A tyrosine in one strand of the DUF4143 domain-containing protein marks the site considered here: it offers its backbone for hydrogen bonding to the CDR3 loop of a nanobody, and its ring for packing. All structures and binding outcomes below are computed, not measured.

Target sequence: MPKIYINDSGLASNLVSFSSDTGKFMENLVFLELKKKELAGISEVYYWKDYQSKEIDFVVREDLRIKQLIQVTHANARDEIEKREIKTLLKASKELACKNLLVITWDYEDEESTEGKKIKFIPL

Starting nanobody: QVQLVESGGGVVQAGGSLRLSCAASGSGFSIEVWAWYRQAPGNVRRLVAAIGSSTGKTNYEDSVRGRFTISRDNAENTVSLQMNSLKPEDTAIYYCNVRYTRGNTRILYTSWGQGTQVTVSS

Numbering is sequential along each chain and follows no antibody scheme. At the start, binder R106 and L108 pair with the backbone of that tyrosine, target Y47, while binder T101 rests on target Y46. Binder R99 lies against target I66, and binder T110 meets the helical target residues E95 and L96. Salt bridges join binder E32 to target R61 and binder K57 to target D63.

Design 1 introduces T101Y in CDR3, which is predicted to be tolerated. The threonine rests on target Y46, whereas the tyrosine finds no lasting partner, and binder V33 also loses touch with target L64. These contacts appear dispensable in this setting. The starting nanobody remains the running best.

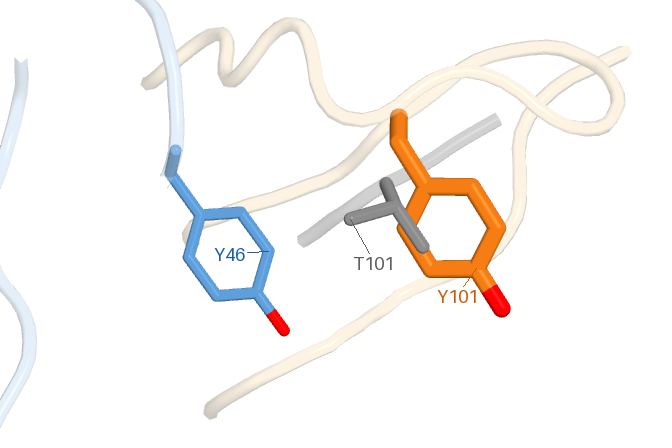
Binder T101Y beside target Y46, with the old side chain gray, the new one orange and the target blue. The close-ups each come from a single predicted structure, whose polar contacts are dashed; the text counts only contacts that most of the models share.

Design 2 carries Y109R in CDR3 and gives a large predicted gain. The tyrosine has no stable hold on the target. The arginine hydrogen bonds to the backbone of target K49, lies against D50 and forms a salt bridge with E95. Binder T110 adds a backbone hydrogen bond to target E95, although packing on target L96 and A97 is lost. A long, positive side chain probably suits this spot because it can link the strand to the acidic helix residue. This becomes the running best.

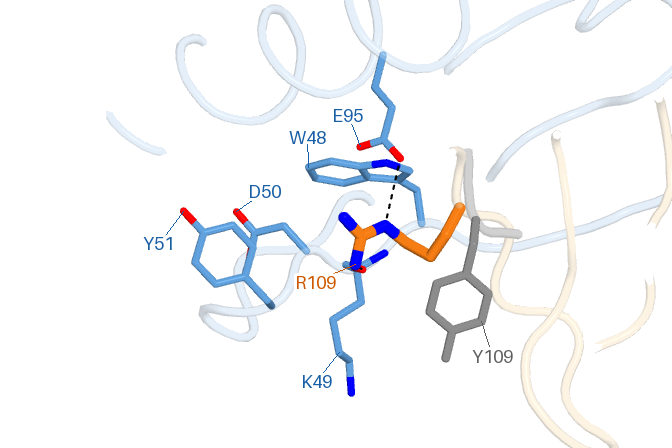
Binder Y109R with target W48, K49, D50, Y51 and E95.

Design 3 combines A50I and K57V in CDR2 with I107F in CDR3, and predicted binding is much weaker. The isoleucine and valine both meet target L64, and the phenylalanine turns a glancing contact into packing along target Y47, W48 and K49. However, the salt bridge from binder K57 to target D63 disappears, and binder R109 no longer rests on target D50. The added hydrophobic contact may not repay those losses, though no single mutation can be blamed. None is kept.

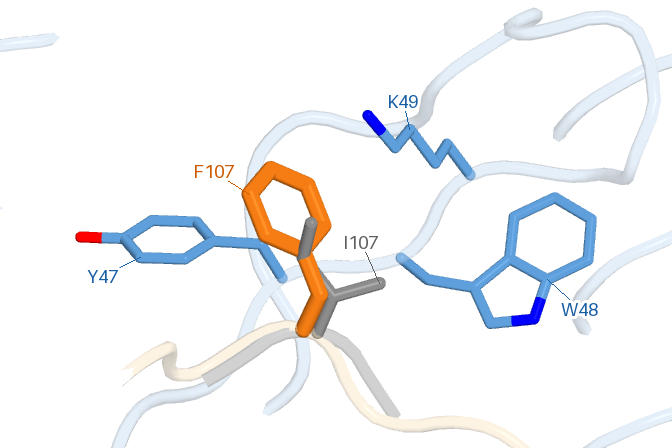
Binder I107F with target Y47, W48 and K49.

Design 4 makes the CDR3 mutations R99K, L108I and R109F, for a predicted loss. The lysine stays on target I66 but lacks the arginine's hydrogen bond to the target L64 backbone. The isoleucine keeps the strand pairing and adds contact with target W48 and V59. The phenylalanine holds none of the contacts of binder R109, plausibly the main cost, since an uncharged ring cannot replace a salt bridge. Design 2 remains the running best.

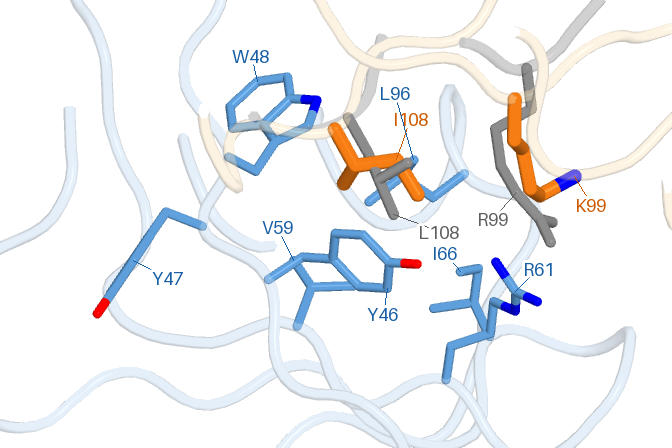
Binder L108I and R99K with target Y46, Y47, W48, V59 and I66.

Design 5 tests L108M alone in CDR3, leaving predicted binding essentially unchanged. Like leucine, methionine sits on target Y46 and pairs with the Y47 backbone, and it also reaches target I66. Either hydrophobic side chain seems adequate here, and the mutation is not adopted.

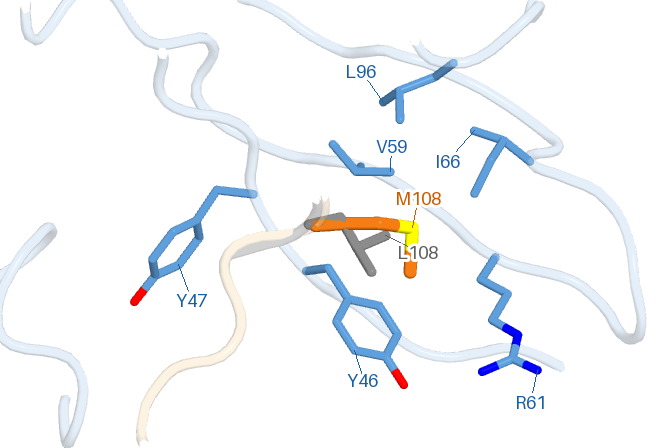
Binder L108M with target Y46, Y47, V59 and I66.

Design 6 brings together R106P, L108M and T110A in CDR3, a set predicted to be advantageous. Proline keeps the packing and backbone pairing with target Y47. It gives up the arginine's salt bridge to target E38 and contacts with V45 and Y46, but removes a positive charge near target K35. Methionine preserves the leucine's contacts. Alanine loses the threonine's side-chain hydrogen bond to target E95 while keeping the backbone one, and binder W112 gains a hydrogen bond to the target E95 backbone.

Since L108M alone changes little, the benefit probably involves the other mutations, perhaps through a stiffer loop or a closer fit to the helix. All three pass into the running best.

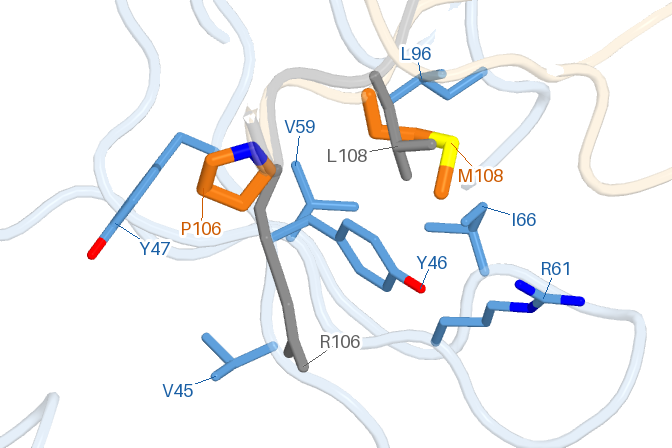
Binder R106P and L108M with target V45, Y46, Y47 and V59.

Design 7 applies R99G, R102A and R109Y to CDR3, and the result is a large predicted loss. Glycine abandons the contacts with target L64 and I66, while the alanine replaces a residue that only grazes target Y51. Tyrosine merely brushes target W48 and K49, without the arginine's bonds to K49 and E95. The nanobody shifts on the target, consistent with the removal of anchors at binder positions 99 and 109, though their effects are not separated. The set is dropped.

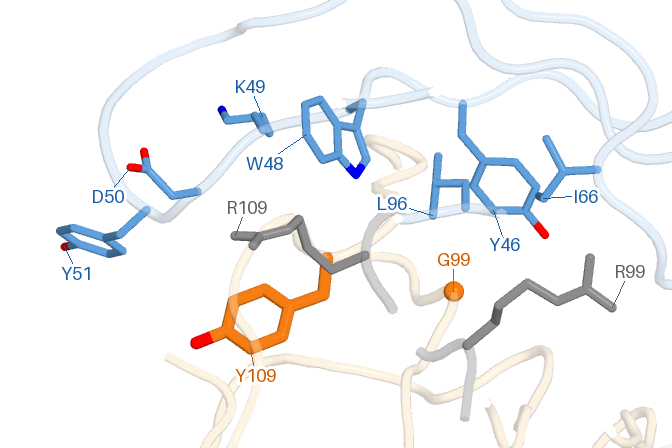
Binder R109Y and R99G with target Y46, W48, K49, D50 and I66.

Design 8 places E32Y in CDR1 and is predicted to be severely damaging. The salt bridge to target R61 is lost, and the nanobody moves to a pose in which the tyrosine lies against target E33. The missing charge, the bulk of the ring or both could be responsible. Design 6 stays the running best.

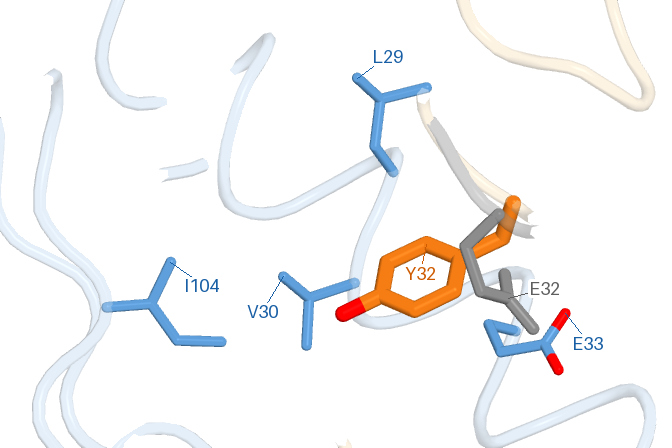
Binder E32Y with target L29, V30, E33 and I104, the old binder superposed on the new pose.

Design 9 pairs R99L with Y100F in CDR3, and predicted binding is stronger. Leucine gives up the hydrogen bond to the target L64 backbone but stays against I66. At binder position 100, a faint contact with target Y51 fades. New packing appears between binder L47 and target R65, binder A50 and target L64, and binder A110 and target L96. A compact nonpolar residue may let this largely hydrophobic patch close more snugly, although neither mutation is tested alone. Both enter the running best.

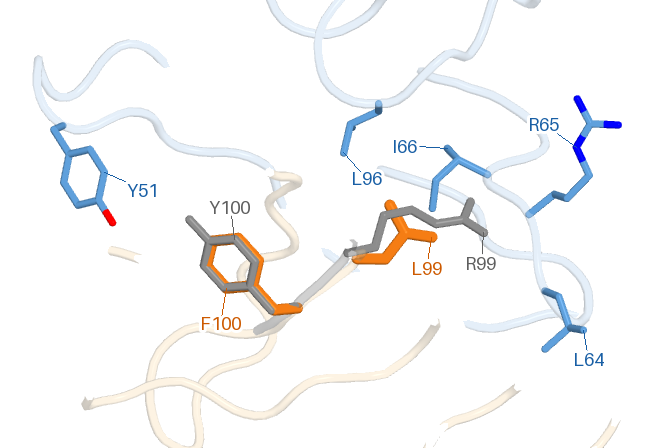
Binder R99L and Y100F with target Y51, L64, R65, I66 and L96.

Design 10, with K57R in CDR2, has no appreciable predicted effect. Arginine retains the salt bridge to target D63 without the lysine's packing on it, suggesting that either positive residue serves. Lysine is retained.

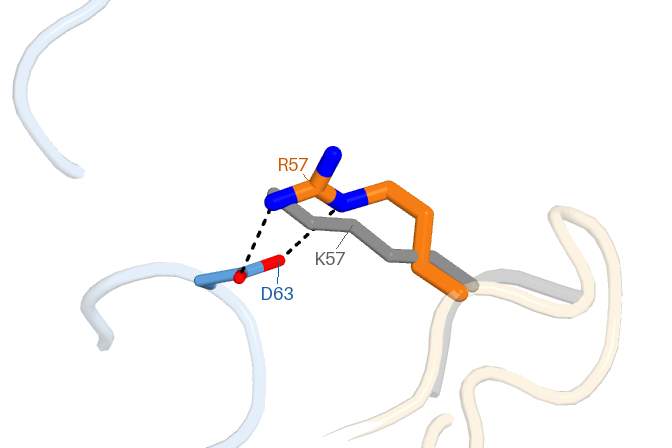
Binder K57R with target D63.

Design 11 introduces R102K in CDR3 and is predicted to be tolerated. The arginine only skims target K49, D50 and Y51, and the lysine only Y51, so there is apparently little to gain or lose. The running best is unchanged.

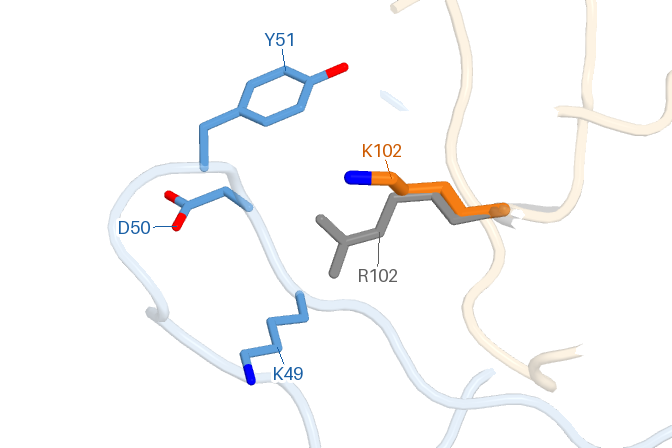
Binder R102K with target K49, D50 and Y51.

Design 12 joins A50P and I51K in CDR2 to P106L in CDR3, and predicted binding holds level. Binder position 50 still meets target L64, while the new lysine has no settled target partner. Leucine keeps the backbone pairing with target Y47 and adds packing on Y46. That pairing survives with arginine, proline and leucine, so it seems largely indifferent to the side chain. These mutations are not carried forward.

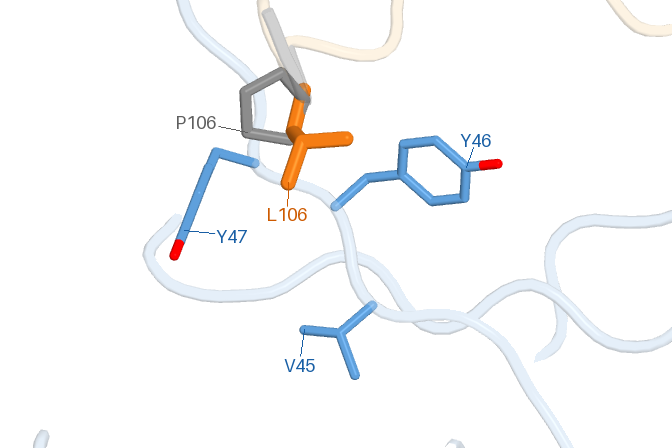
Binder P106L with target V45, Y46 and Y47.

Design 13 combines V33M in CDR1 with T101Y in CDR3, giving a predicted loss. Methionine contacts target L64 as valine does, and tyrosine again forfeits target Y46. Binder L47 and M108 lose target R65 and V59, respectively, and binder E32 comes near the like-charged target E44. The earlier tolerance of T101Y hints at crowding by methionine, but that test uses a different background. Design 9 remains the running best.

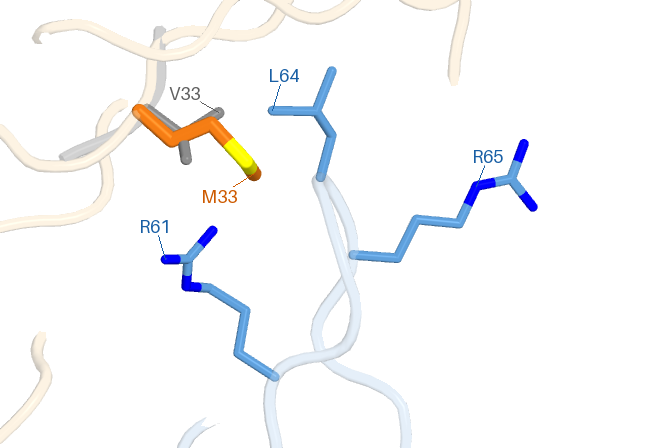
Binder V33M with target R61, L64 and R65.

Design 14 carries E32M in CDR1 and T101V in CDR3, a pair predicted to be neutral. Methionine trades the salt bridge with target R61 for packing against it, and valine, similar in shape to threonine, stays on target Y46. Charge at binder position 32 thus appears replaceable, and the predicted loss with tyrosine more likely reflects its bulky, rigid ring. Neither mutation is kept.

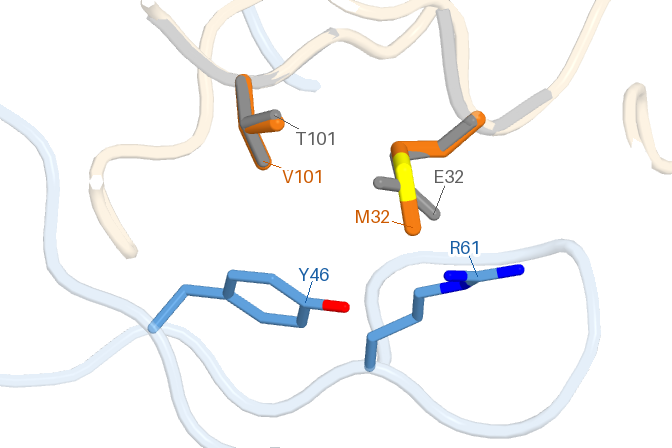
Binder E32M and T101V with target Y46 and R61.

Design 15 makes M108L and A110T in CDR3, and predicted binding is far weaker. Leucine keeps target Y46 and Y47 but loses V59. Threonine still touches target E95 and L96, yet the backbone hydrogen bond to E95 is gone, and binder R109 loses packing on target W48 and E95. The larger residue at binder position 110 may disturb the fit against the helix. Threonine does make that backbone bond in design 2, however, so any such penalty seems to depend on its neighbors. The running best stands.

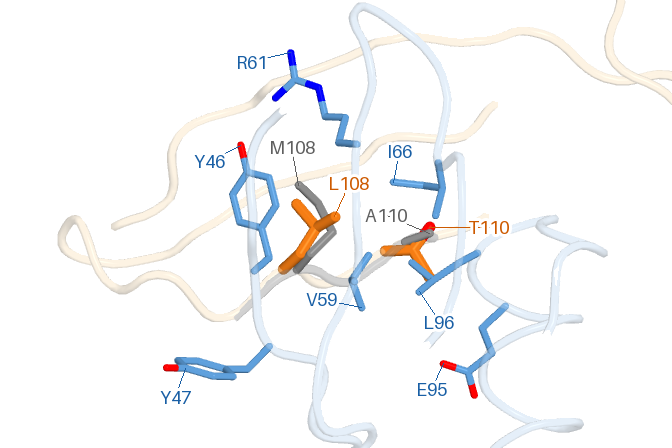
Binder M108L and A110T with target Y46, Y47, V59, E95 and L96.

Design 16 puts I51Y in CDR2, with neither a predicted gain nor a loss. Both side chains only brush target L64. A hydrogen bond appears between binder Q1 and target Y51 without evident benefit, and isoleucine is retained.

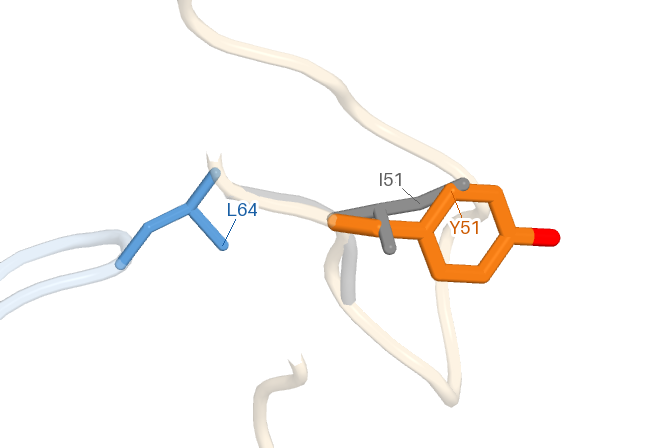
Binder I51Y with target L64.

Design 17 introduces T58Y in CDR2, which is predicted to be tolerated. Threonine and tyrosine alike sit at the fringe of target L64, probably too peripheral to matter, and binder Q1 again hydrogen bonds to target Y51. The mutation is not adopted.

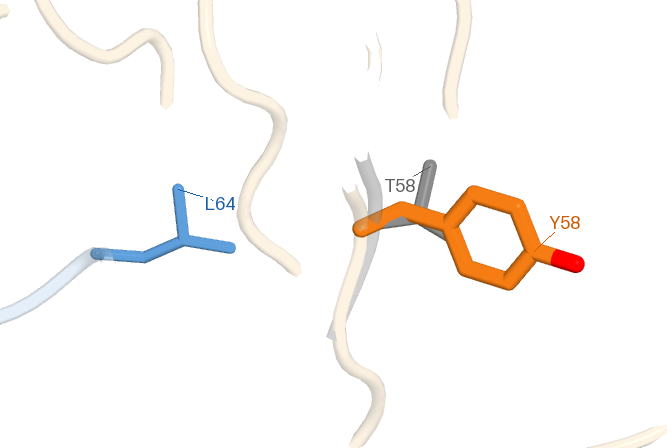
Binder T58Y with target L64.

The best design overall is design 9, which carries R99L, Y100F, R106P, L108M, Y109R and T110A, all in CDR3. It shows a large predicted gain over the start, and its interface is modelled with confidence.

Final nanobody: QVQLVESGGGVVQAGGSLRLSCAASGSGFSIEVWAWYRQAPGNVRRLVAAIGSSTGKTNYEDSVRGRFTISRDNAENTVSLQMNSLKPEDTAIYYCNVLFTRGNTPIMRASWGQGTQVTVSS

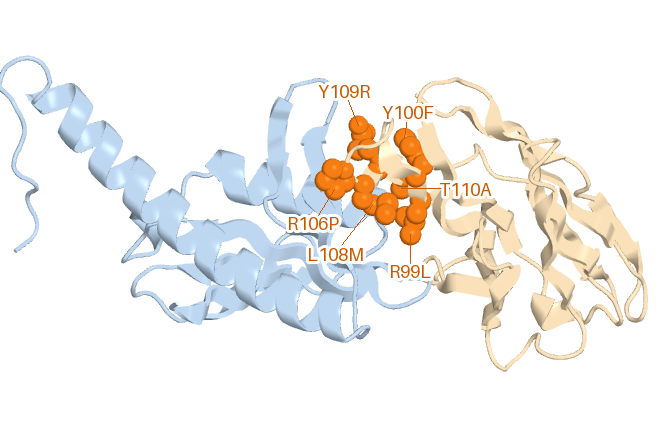
The final complex, with the target pale blue, the binder pale orange and the side chains that differ from the start as orange spheres.

Against this target, the predictions favor a CDR3 that pairs with the target Y47 backbone through binder positions 106 and 108 while also holding target E95. The clearest preference is arginine at binder position 109, linking the target K49 backbone to E95. Methionine at binder position 108 covers target Y46 and V59, a small alanine at 110 fits against the helix, and leucine at 99 meets target I66. The support for these three, as for binder P106 and F100, comes from combined mutations. Around this core, the models favor a positive residue at binder position 57 for target D63, glutamate or flexible methionine at 32 for target R61, and perhaps a compact residue at 33 for target L64. Binder positions 51, 58 and 102 appear permissive.

The predictions disfavor an aromatic residue at binder position 109 and tyrosine at 32. With less certainty about the individual mutation, they also argue against glycine at 99, restoring leucine and threonine together at 108 and 110, and trading the salt bridge to target D63 for extra hydrophobic contact.